# Step-by-step notes on an antibody Fv against a GIY-YIG domain-containing protein

The target is the GIY-YIG domain-containing protein from an Omnitrophica bacterium.

Target sequence: MASLNMQGPYVLVPDKIDEVVPAKTPGNYAIGYVADSDFIVRYVGRASTDLNRELKGMVYRLSDCLFFKFSMAKSSKEAFKKECINYHDFGGNTQLKNTGHPVRRNGEEDWKCPCCDV

Starting antibody Fv, VH and VL: VH: QVQLVQSGAEVKKPGSSVKVSCKASGGSSSNSAISWVRQAPGQGLEWMGGILLIFNLTNYAQKFQGRVTITADESTSTAYMELSSLRSEDTAVYYCAREELYDPSTPRSLWGGMDIWGQGTTVTVSS VL: QSALTQPASVSASPGQSITISCTGTSSDVGYLRFVSWYQQHPGKAPKLLIFDVSKRASGVSHRFSGSKSGNTASLTISGLQAEDEADYYCASDGEDFSVVFGTGTKVTVL

Here is the predicted structure of the unmutated complex.
Amino acid sequence: MASLNMQGPYVLVPDKIDEVVPAKTPGNYAIGYVADSDFIVRYVGRASTDLNRELKGMVYRLSDCLFFKFSMAKSSKEAFKKECINYHDFGGNTQLKNTGHPVRRNGEEDWKCPCCDV
Amino acid sequence: QVQLVQSGAEVKKPGSSVKVSCKASGGSSSNSAISWVRQAPGQGLEWMGGILLIFNLTNYAQKFQGRVTITADESTSTAYMELSSLRSEDTAVYYCAREELYDPSTPRSLWGGMDIWGQGTTVTVSS
Amino acid sequence: QSALTQPASVSASPGQSITISCTGTSSDVGYLRFVSWYQQHPGKAPKLLIFDVSKRASGVSHRFSGSKSGNTASLTISGLQAEDEADYYCASDGEDFSVVFGTGTKVTVL
Repeated sequence: MASLNMQGPYVLVPDKIDEVVPAKTPGNYAIGYVADSDFIVRYVGRASTDLNRELKGMVYRLSDCLFFKFSMAKSSKEAFKKECINYHDFGGNTQLKNTGHPVRRNGEEDWKCPCCDV
Repeated sequence: QVQLVQSGAEVKKPGSSVKVSCKASGGSSSNSAISWVRQAPGQGLEWMGGILLIFNLTNYAQKFQGRVTITADESTSTAYMELSSLRSEDTAVYYCAREELYDPSTPRSLWGGMDIWGQGTTVTVSS
Repeated sequence: QSALTQPASVSASPGQSITISCTGTSSDVGYLRFVSWYQQHPGKAPKLLIFDVSKRASGVSHRFSGSKSGNTASLTISGLQAEDEADYYCASDGEDFSVVFGTGTKVTVL
């Protein structure tokens, strides 16, 4: 059984994000819904520098997915690795709303996914 | 129907600043993101930054960090972009654009894109 | 910031189909995250065609379709018409509600 190792679930709304999510730190998140007391993961992501701000951006971008979980990461590189693990553990783009594998940005070209050759 | 109406064309000298307004009409929602996108003559679109209106939260492209300020005035439904220390290469058309965001009655899946654009504001920087 | 590469131009005759590619630049590696496509006629503001990789915006012809495979998104215009002559831009959503546009493609109808 796959595990996110995250805090939550919390309602994905502005006030809750400010209450529970630290600013100015990297981290990981999952967005989804709750069914029969289980959190059903529909989207996974990361923040390279500020998880609080990233989650606020996601409030505006998702429908039907009213809950989130999160975890803090030691670095943006560790957040990338965890996003990759979460993406693969929860079925990738065949099961998730994610349209593809976690992306690399400028300066991240040599980062490796721990689960695949992408 | 929502429309974005921008302030008129401006001619500026190098080193000065310009402030462009973008007024929403027709019942615009505070659940919008407003982006500022510029286009130099004969060139492509370039994202400058944006604001999440409900949070009054801004982010800027690295290229413009320190020179651009984006603000919004809820009472007038108007967003502003101010670009300082103007140079001749800042000559461009400046657009505001809205991302229509989550609506519980007609939700979209992930990202709706910039669905409403202002008419553009030409800023000319010459000495 | 030019993070997404498009061909500079594409041309075809009326009735033909064309495909415009959009890939990460040599300085950005990986898959596109969220993708949208915009049409811009000369002197006009851009118009949203496709969002979320493959979903058509309201009122957009079914002749426009979007797709993504690996690090490349594609816009296909089938049944090319004279009014399709315009510039086309892809964009990808980034972290912290940021946006990156592609370099743009001029479509010419012969």

Nothing here was measured: the structures are computed, and the changes in binding reflect how a structure prediction model scored the interface of each variant. Residues are numbered sequentially along each chain as shown.

## 1. VH Leu53 to Met

The first mutation changed VH Leu53, in CDR-H2, to Met. By the model, the variant ranked level with the starting design, which stayed as the baseline. Leu53 had no steady contact with the target, and Met53 found none either. The result probably reflects a swap of one flexible, greasy side chain for another at a position that does not touch the target.

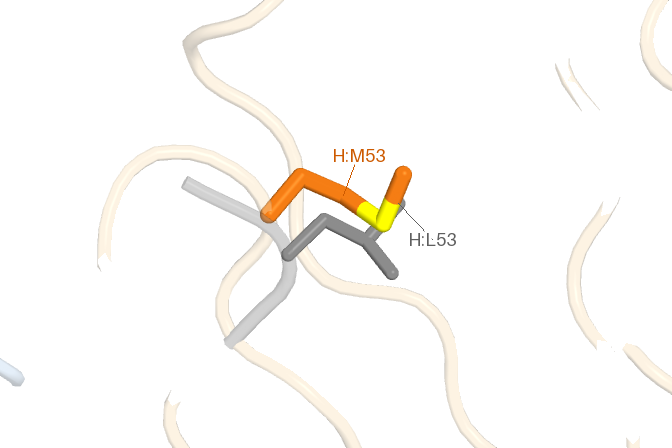
Close-up of VH Leu53 to Met, with the old side chain in gray and the new one in orange; no target residue (these would be blue) is close enough to be drawn. In every panel, a dashed line is a polar contact in that particular model; the text counts only contacts that most of the models share.

## 2. VH Ser32 to Glu and VH Asn59 to Ser

This step paired Ser32 to Glu in CDR-H1 with Asn59 to Ser in CDR-H2. The pair ranked lower than the baseline, which was kept. Neither site offers a clear reason: residue 32 had no steady target contact before or after, and residue 59 only grazed the target's Arg53 in both versions. Further away, VL Asp96 lost a backbone hydrogen bond to the target's Glu54, while VL Glu95 gained one to Thr49. The lost bond may have contributed, but the contacts do not settle the matter or show which mutation was responsible.

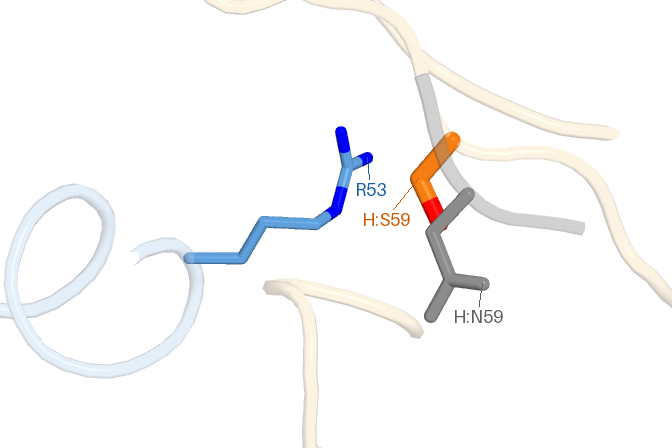
Close-up of VH Asn59 to Ser, with the target's Arg53 drawn.

## 3. VH Leu57 to Tyr

Leu57, in CDR-H2, was changed to Tyr. This was predicted to weaken binding severely, and the baseline did not move. In the baseline, Leu57 rested against Arg53 and Lys56 on a target helix. The model could not place the Tyr57 variant reliably against the target, so its new contacts cannot be read. A plausible reason is size: the bulkier aromatic ring may not fit where the compact Leu had sat.

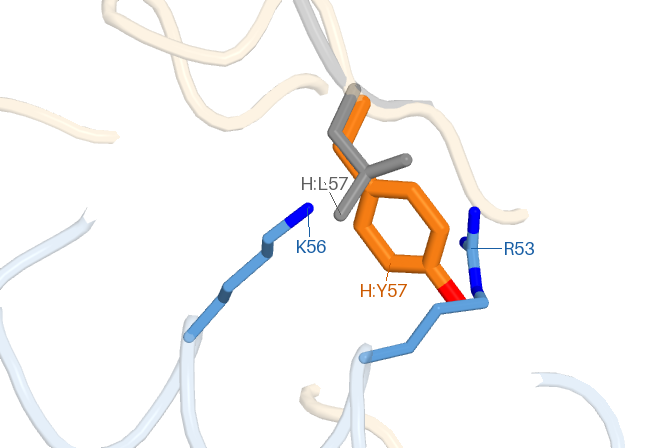
Close-up of VH Leu57 to Tyr, with the variant laid onto the earlier design's pose and the target's Arg53 and Lys56 drawn.

## 4. VH Leu110 to Gly and VL Phe34 to Met

Two mutations were made together here: Leu110 to Gly in CDR-H3 and Phe34 to Met in CDR-L1. The double variant was far less likely to bind, by the model, and was set aside. Leu110 had no steady contact with the target, whereas Phe34 lay against the target's Tyr43 and Met58. The variant had no dependable placement, so the new contacts are unknown. Losing an aromatic ring beside Tyr43 may have hurt, but so may putting flexible Gly into the CDR-H3 loop, and this step cannot separate the two.

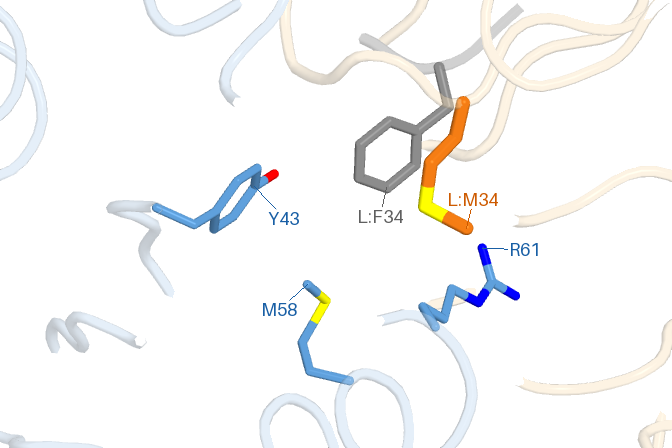
Close-up of VL Phe34 to Met, with the variant laid onto the earlier design's pose and the target's Tyr43, Met58 and Arg61 drawn.

## 5. VH Ile54 to Val and VL Asp28 to Gly

Ile54 to Val, in CDR-H2, was combined with Asp28 to Gly, in CDR-L1. Predicted affinity was essentially unchanged, and the baseline stood. Ile54 had packed against the target's Tyr60, and the shorter Val54 made no steady contact. VL residue 28 stayed at the edge of the interface, lightly touching Asn106 before and Arg104, Arg105 and Asn106 after. Elsewhere, VH Leu101 shifted from Tyr60 to Arg61, VL Tyr31 packed on Arg105, and VL Arg33 gained a hydrogen bond to Tyr29. These gains may have offset the contacts lost at Tyr60.

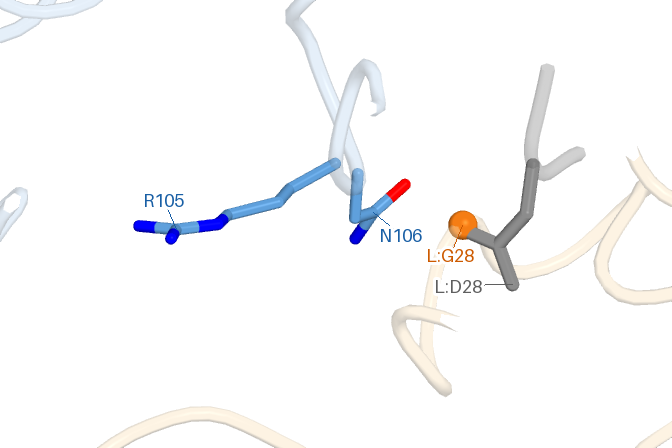
Close-up of VL Asp28 to Gly, with the target's Arg105 and Asn106 drawn.

## 6. VL Asp96 to Thr

VL Asp96, in CDR-L3, was changed to Thr. The model predicted worse binding, so the baseline was retained. Asp96 had packed on the target's Arg53 and formed a salt bridge with it, while its backbone hydrogen-bonded to Glu54. Thr96 could not be placed with confidence. The likeliest reason is charge: Thr is neutral and cannot form a salt bridge with Arg53.

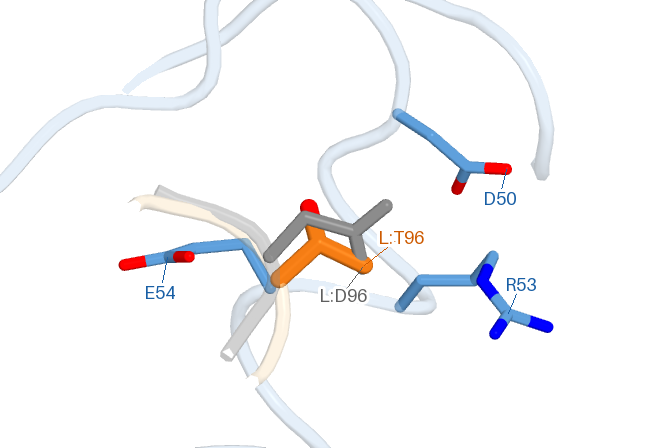
Close-up of VL Asp96 to Thr, with the target's Asp50, Arg53 and Glu54 drawn.

## 7. VH Leu110 to Phe and VL Phe97 to Tyr

This step joined Leu110 to Phe in CDR-H3 with Phe97 to Tyr in CDR-L3. The model saw no real difference from the baseline, which carried on unchanged. Phe110 reached the target's Leu62, which Leu110 had not, and Tyr97 packed on Gly57 where Phe97 had only brushed Arg53 and Arg61. VH Trp111 also packed on Met58, and VL Tyr31 on Arg105. Against that, VH Leu101 lost its packing on Tyr60, and VL Asp93 lost its salt bridge with Arg61. The added packing perhaps made up for the lost charge pairing, leaving no net gain.

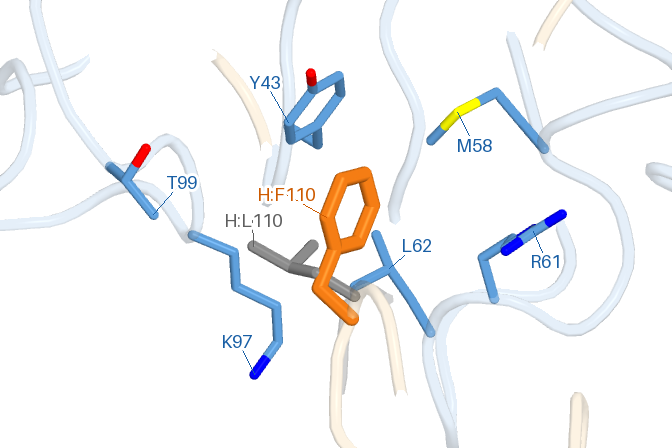
Close-up of VH Leu110 to Phe, with the target's Tyr43, Met58, Arg61, Leu62, Lys97 and Thr99 drawn.

## 8. VL Gly30 to Tyr

Gly30, in CDR-L1, was replaced by Tyr. The variant was predicted to bind about as well as the baseline, which was not replaced. Gly30 had lightly touched the target's Arg104; Tyr30 packed on Val103 instead. The extra contact brought no visible benefit, perhaps because a bulky neutral ring does nothing for the positive charge nearby.

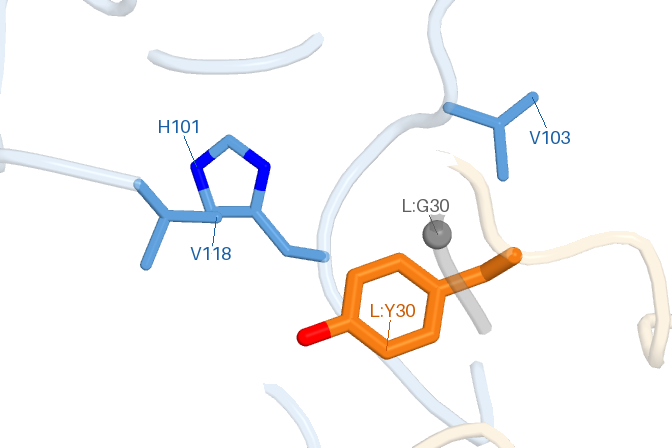
Close-up of VL Gly30 to Tyr, with the old binder laid onto the new pose and the target's His101, Val103 and Val118 drawn.

## 9. VH Ser105 to Arg and VL Asp96 to Glu

Ser105 to Arg, in CDR-H3, was tested together with Asp96 to Glu, in CDR-L3. The pair was predicted to strengthen binding and became the new baseline. VH residue 105 had no steady target contact in either version. At VL 96, Glu kept the salt bridge and packing with Arg53 and the backbone hydrogen bond to Glu54, then added a hydrogen bond to Thr49 and packing on Glu54. VL Val29 also came to rest on Val118. Glu carries the same charge as Asp on a longer side chain, which may explain the extra reach, though Arg105 was never tested alone and could have contributed.

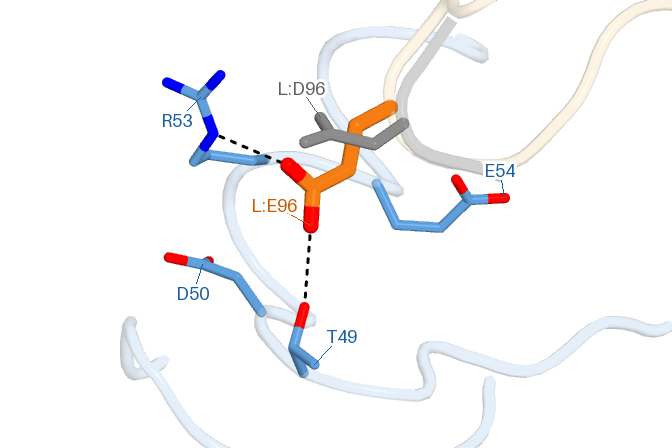
Close-up of VL Asp96 to Glu, with the target's Thr49, Asp50, Arg53 and Glu54 drawn.

## 10. VH Pro104 to Ile and VL Tyr31 to Ala

Against the updated baseline, Pro104 to Ile in CDR-H3 was paired with Tyr31 to Ala in CDR-L1. The outcome was a tie, and neither mutation was carried forward. Ile104 kept the packing on the target's Tyr60 and added Leu66. VL residue 31 merely skimmed Val103 both as Tyr and as Ala. VL Glu95 now sat near the target's Glu54, and this closeness of like charges may have cancelled the small gain in packing.

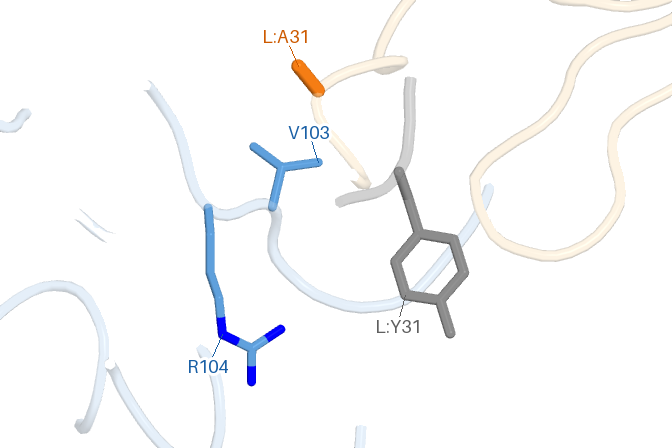
Close-up of VL Tyr31 to Ala, with the old binder laid onto the new pose and the target's Val103 and Arg104 drawn.

## 11. VH Thr58 to Gln

Thr58, in CDR-H2, was changed to Gln. Predicted affinity held steady, and the baseline was kept. Residue 58 met the target through its backbone, which hydrogen-bonded to Arg53 both before and after. That probably explains why a longer polar side chain made so little difference. Around it, VL Phe34 gained packing on Arg61, while VH Phe55 lost Val59 and VL Val29 lost Val118.

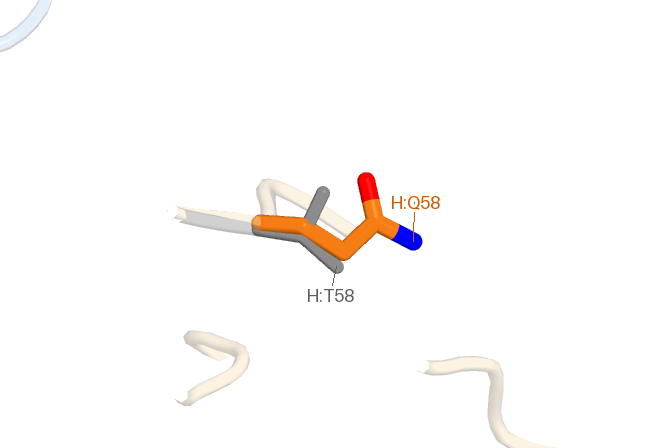
Close-up of VH Thr58 to Gln; no target residue is close enough to be drawn.

## 12. VL Gly30 to Asp

VL Gly30 was mutated again, this time to Asp. The variant ranked higher than the baseline and replaced it. Gly30 had barely met the target's Val103, and Asp30 packed on it, while VL Val29 lost its packing on Val118. Tyr30 had also packed on Val103 without improving on its own baseline, so packing alone is a weak explanation. A negative charge near the target's Arg104 and Arg105 may be what helped, although no salt bridge was seen.

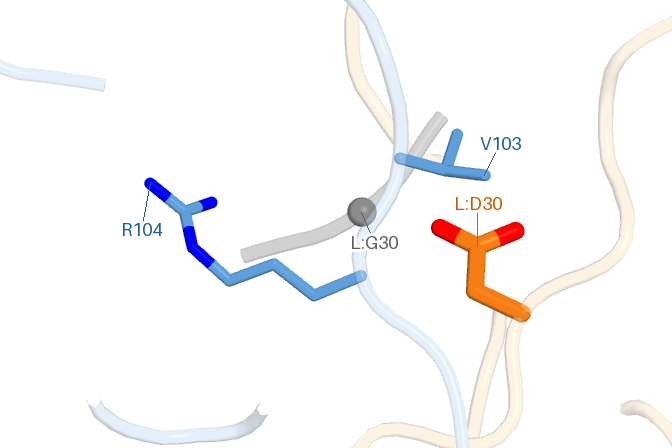
Close-up of VL Gly30 to Asp, with the old binder laid onto the new pose and the target's Val103 and Arg104 drawn.

## 13. VH Leu101 to Phe and VL Tyr31 to Arg

Leu101 to Phe, in CDR-H3, was made alongside Tyr31 to Arg, in CDR-L1. Together they were predicted to bind better, and both entered the baseline. Leu101 had lightly touched the target's Val59, Tyr60 and Arg61; Phe101 packed firmly on Tyr60. Tyr31 had packed on Arg105, whereas the side chain of Arg31 hydrogen-bonded to the backbone of Arg104 and to Asn106, and formed a salt bridge with Glu109. VL Lys68 also gained a hydrogen bond to the backbone of Thr99. Swapping a ring beside a positive residue for a charge that pairs with Glu109 is a likely source of the gain, but Phe101 may share it.

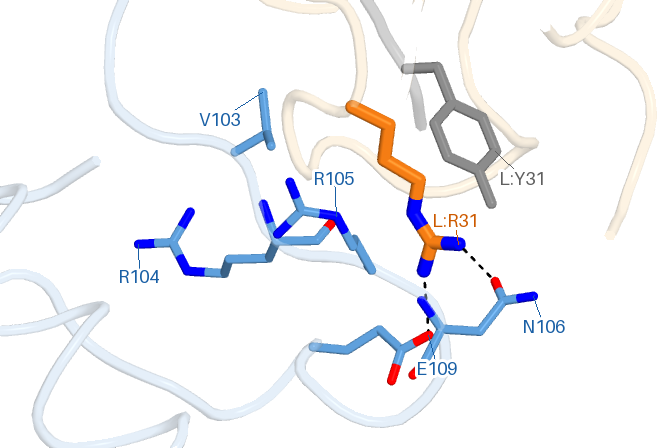
Close-up of VL Tyr31 to Arg, with the old binder laid onto the new pose and the target's Val103, Arg104, Arg105, Asn106 and Glu109 drawn.

## 14. VL Arg31 to Trp and VL Arg33 to Leu

Two CDR-L1 arginines were replaced at once: Arg31 by Trp and Arg33 by Leu. Predicted affinity fell sharply, and the baseline was left alone. Trp31 packed on the target's Arg105 and Asn106 but lost the hydrogen bonds and the salt bridge with Glu109. Leu33 kept its packing on Val103 but lost the salt bridge with Glu54 and the backbone hydrogen bond to Thr99. VL Phe97 also came away from Gly57. Losing two positive charges that had paired with acidic target residues probably explains the drop, though not how much each mutation cost.

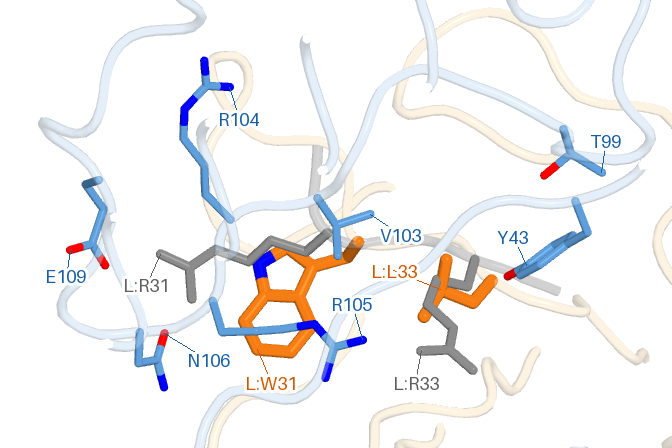
Close-up of VL Arg31 to Trp and VL Arg33 to Leu, with the target's Tyr43, Thr99, Val103, Arg104, Arg105, Asn106 and Glu109 drawn.

## 15. VH Phe101 to Val and VL Leu32 to Glu

Phe101 to Val, in CDR-H3, was combined with Leu32 to Glu, in CDR-L1. The model rated this pair far less likely to bind, and it was not adopted. Val101 still packed on the target's Tyr60, and VL residue 32 touched the target only lightly in both forms. VL Arg31 lost its hydrogen bond to the backbone of Arg104. These changes look small beside so large a fall. A charged Glu in place of greasy Leu32 may have disturbed CDR-L1, but the contacts do not prove it.

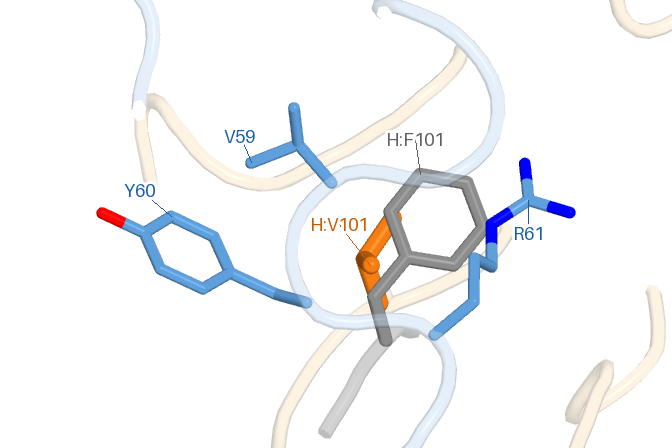
Close-up of VH Phe101 to Val, with the target's Val59, Tyr60 and Arg61 drawn.

## The final design

The best design overall was the baseline set at step 13. It carries VH Leu101 to Phe and Ser105 to Arg, and VL Gly30 to Asp, Tyr31 to Arg and Asp96 to Glu. It ranked far higher than the starting design, by the model.

Final antibody Fv, VH and VL: VH: QVQLVQSGAEVKKPGSSVKVSCKASGGSSSNSAISWVRQAPGQGLEWMGGILLIFNLTNYAQKFQGRVTITADESTSTAYMELSSLRSEDTAVYYCAREEFYDPRTPRSLWGGMDIWGQGTTVTVSS VL: QSALTQPASVSASPGQSITISCTGTSSDVDRLRFVSWYQQHPGKAPKLLIFDVSKRASGVSHRFSGSKSGNTASLTISGLQAEDEADYYCASDGEEFSVVFGTGTKVTVL

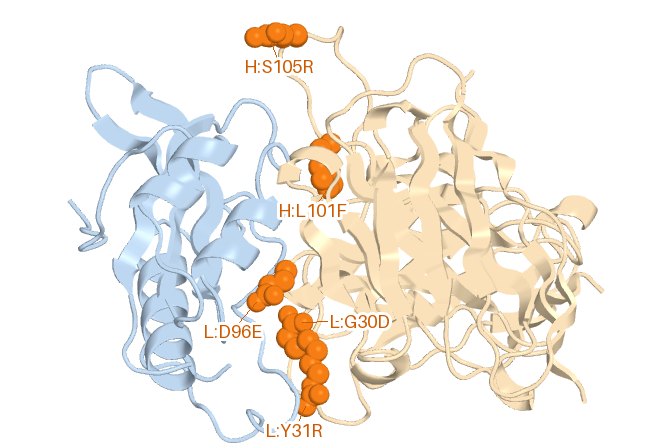
The whole final complex, with the target in pale blue, the binder in pale orange, and the side chains that differ from the start shown as orange spheres.

## What this target wants from a binder

The predictions favor a binder that matches the target's charges and packs around them. VL 96 faces Arg53 and needs an acid: neutral Thr was predicted to be worse, and Glu came with a gain, though alongside VH Ser105 to Arg. In CDR-L1, Arg at 31 and 33 can pair with the target's Glu109 and Glu54; replacing both was heavily penalized, but their separate shares are unknown. At VL 30, near Arg104 and Arg105, Asp was favored over Gly, while Tyr gave no advantage over Gly.

Packing matters too. VH 57 favors a compact, greasy Leu against Arg53 and Lys56, and Tyr there is best avoided. An aromatic at VH 101 suits Tyr60, although both tests of that position came with a second mutation. VL Phe34 packs on Tyr43, and its loss is a suspected, unproven cause of the failure in step 4. VH 58 tolerates a changed side chain, since its contact comes from the backbone.

Above all, the predictions warn against giving up a charge pair for plain packing, and against assuming that any new contact will improve predicted binding.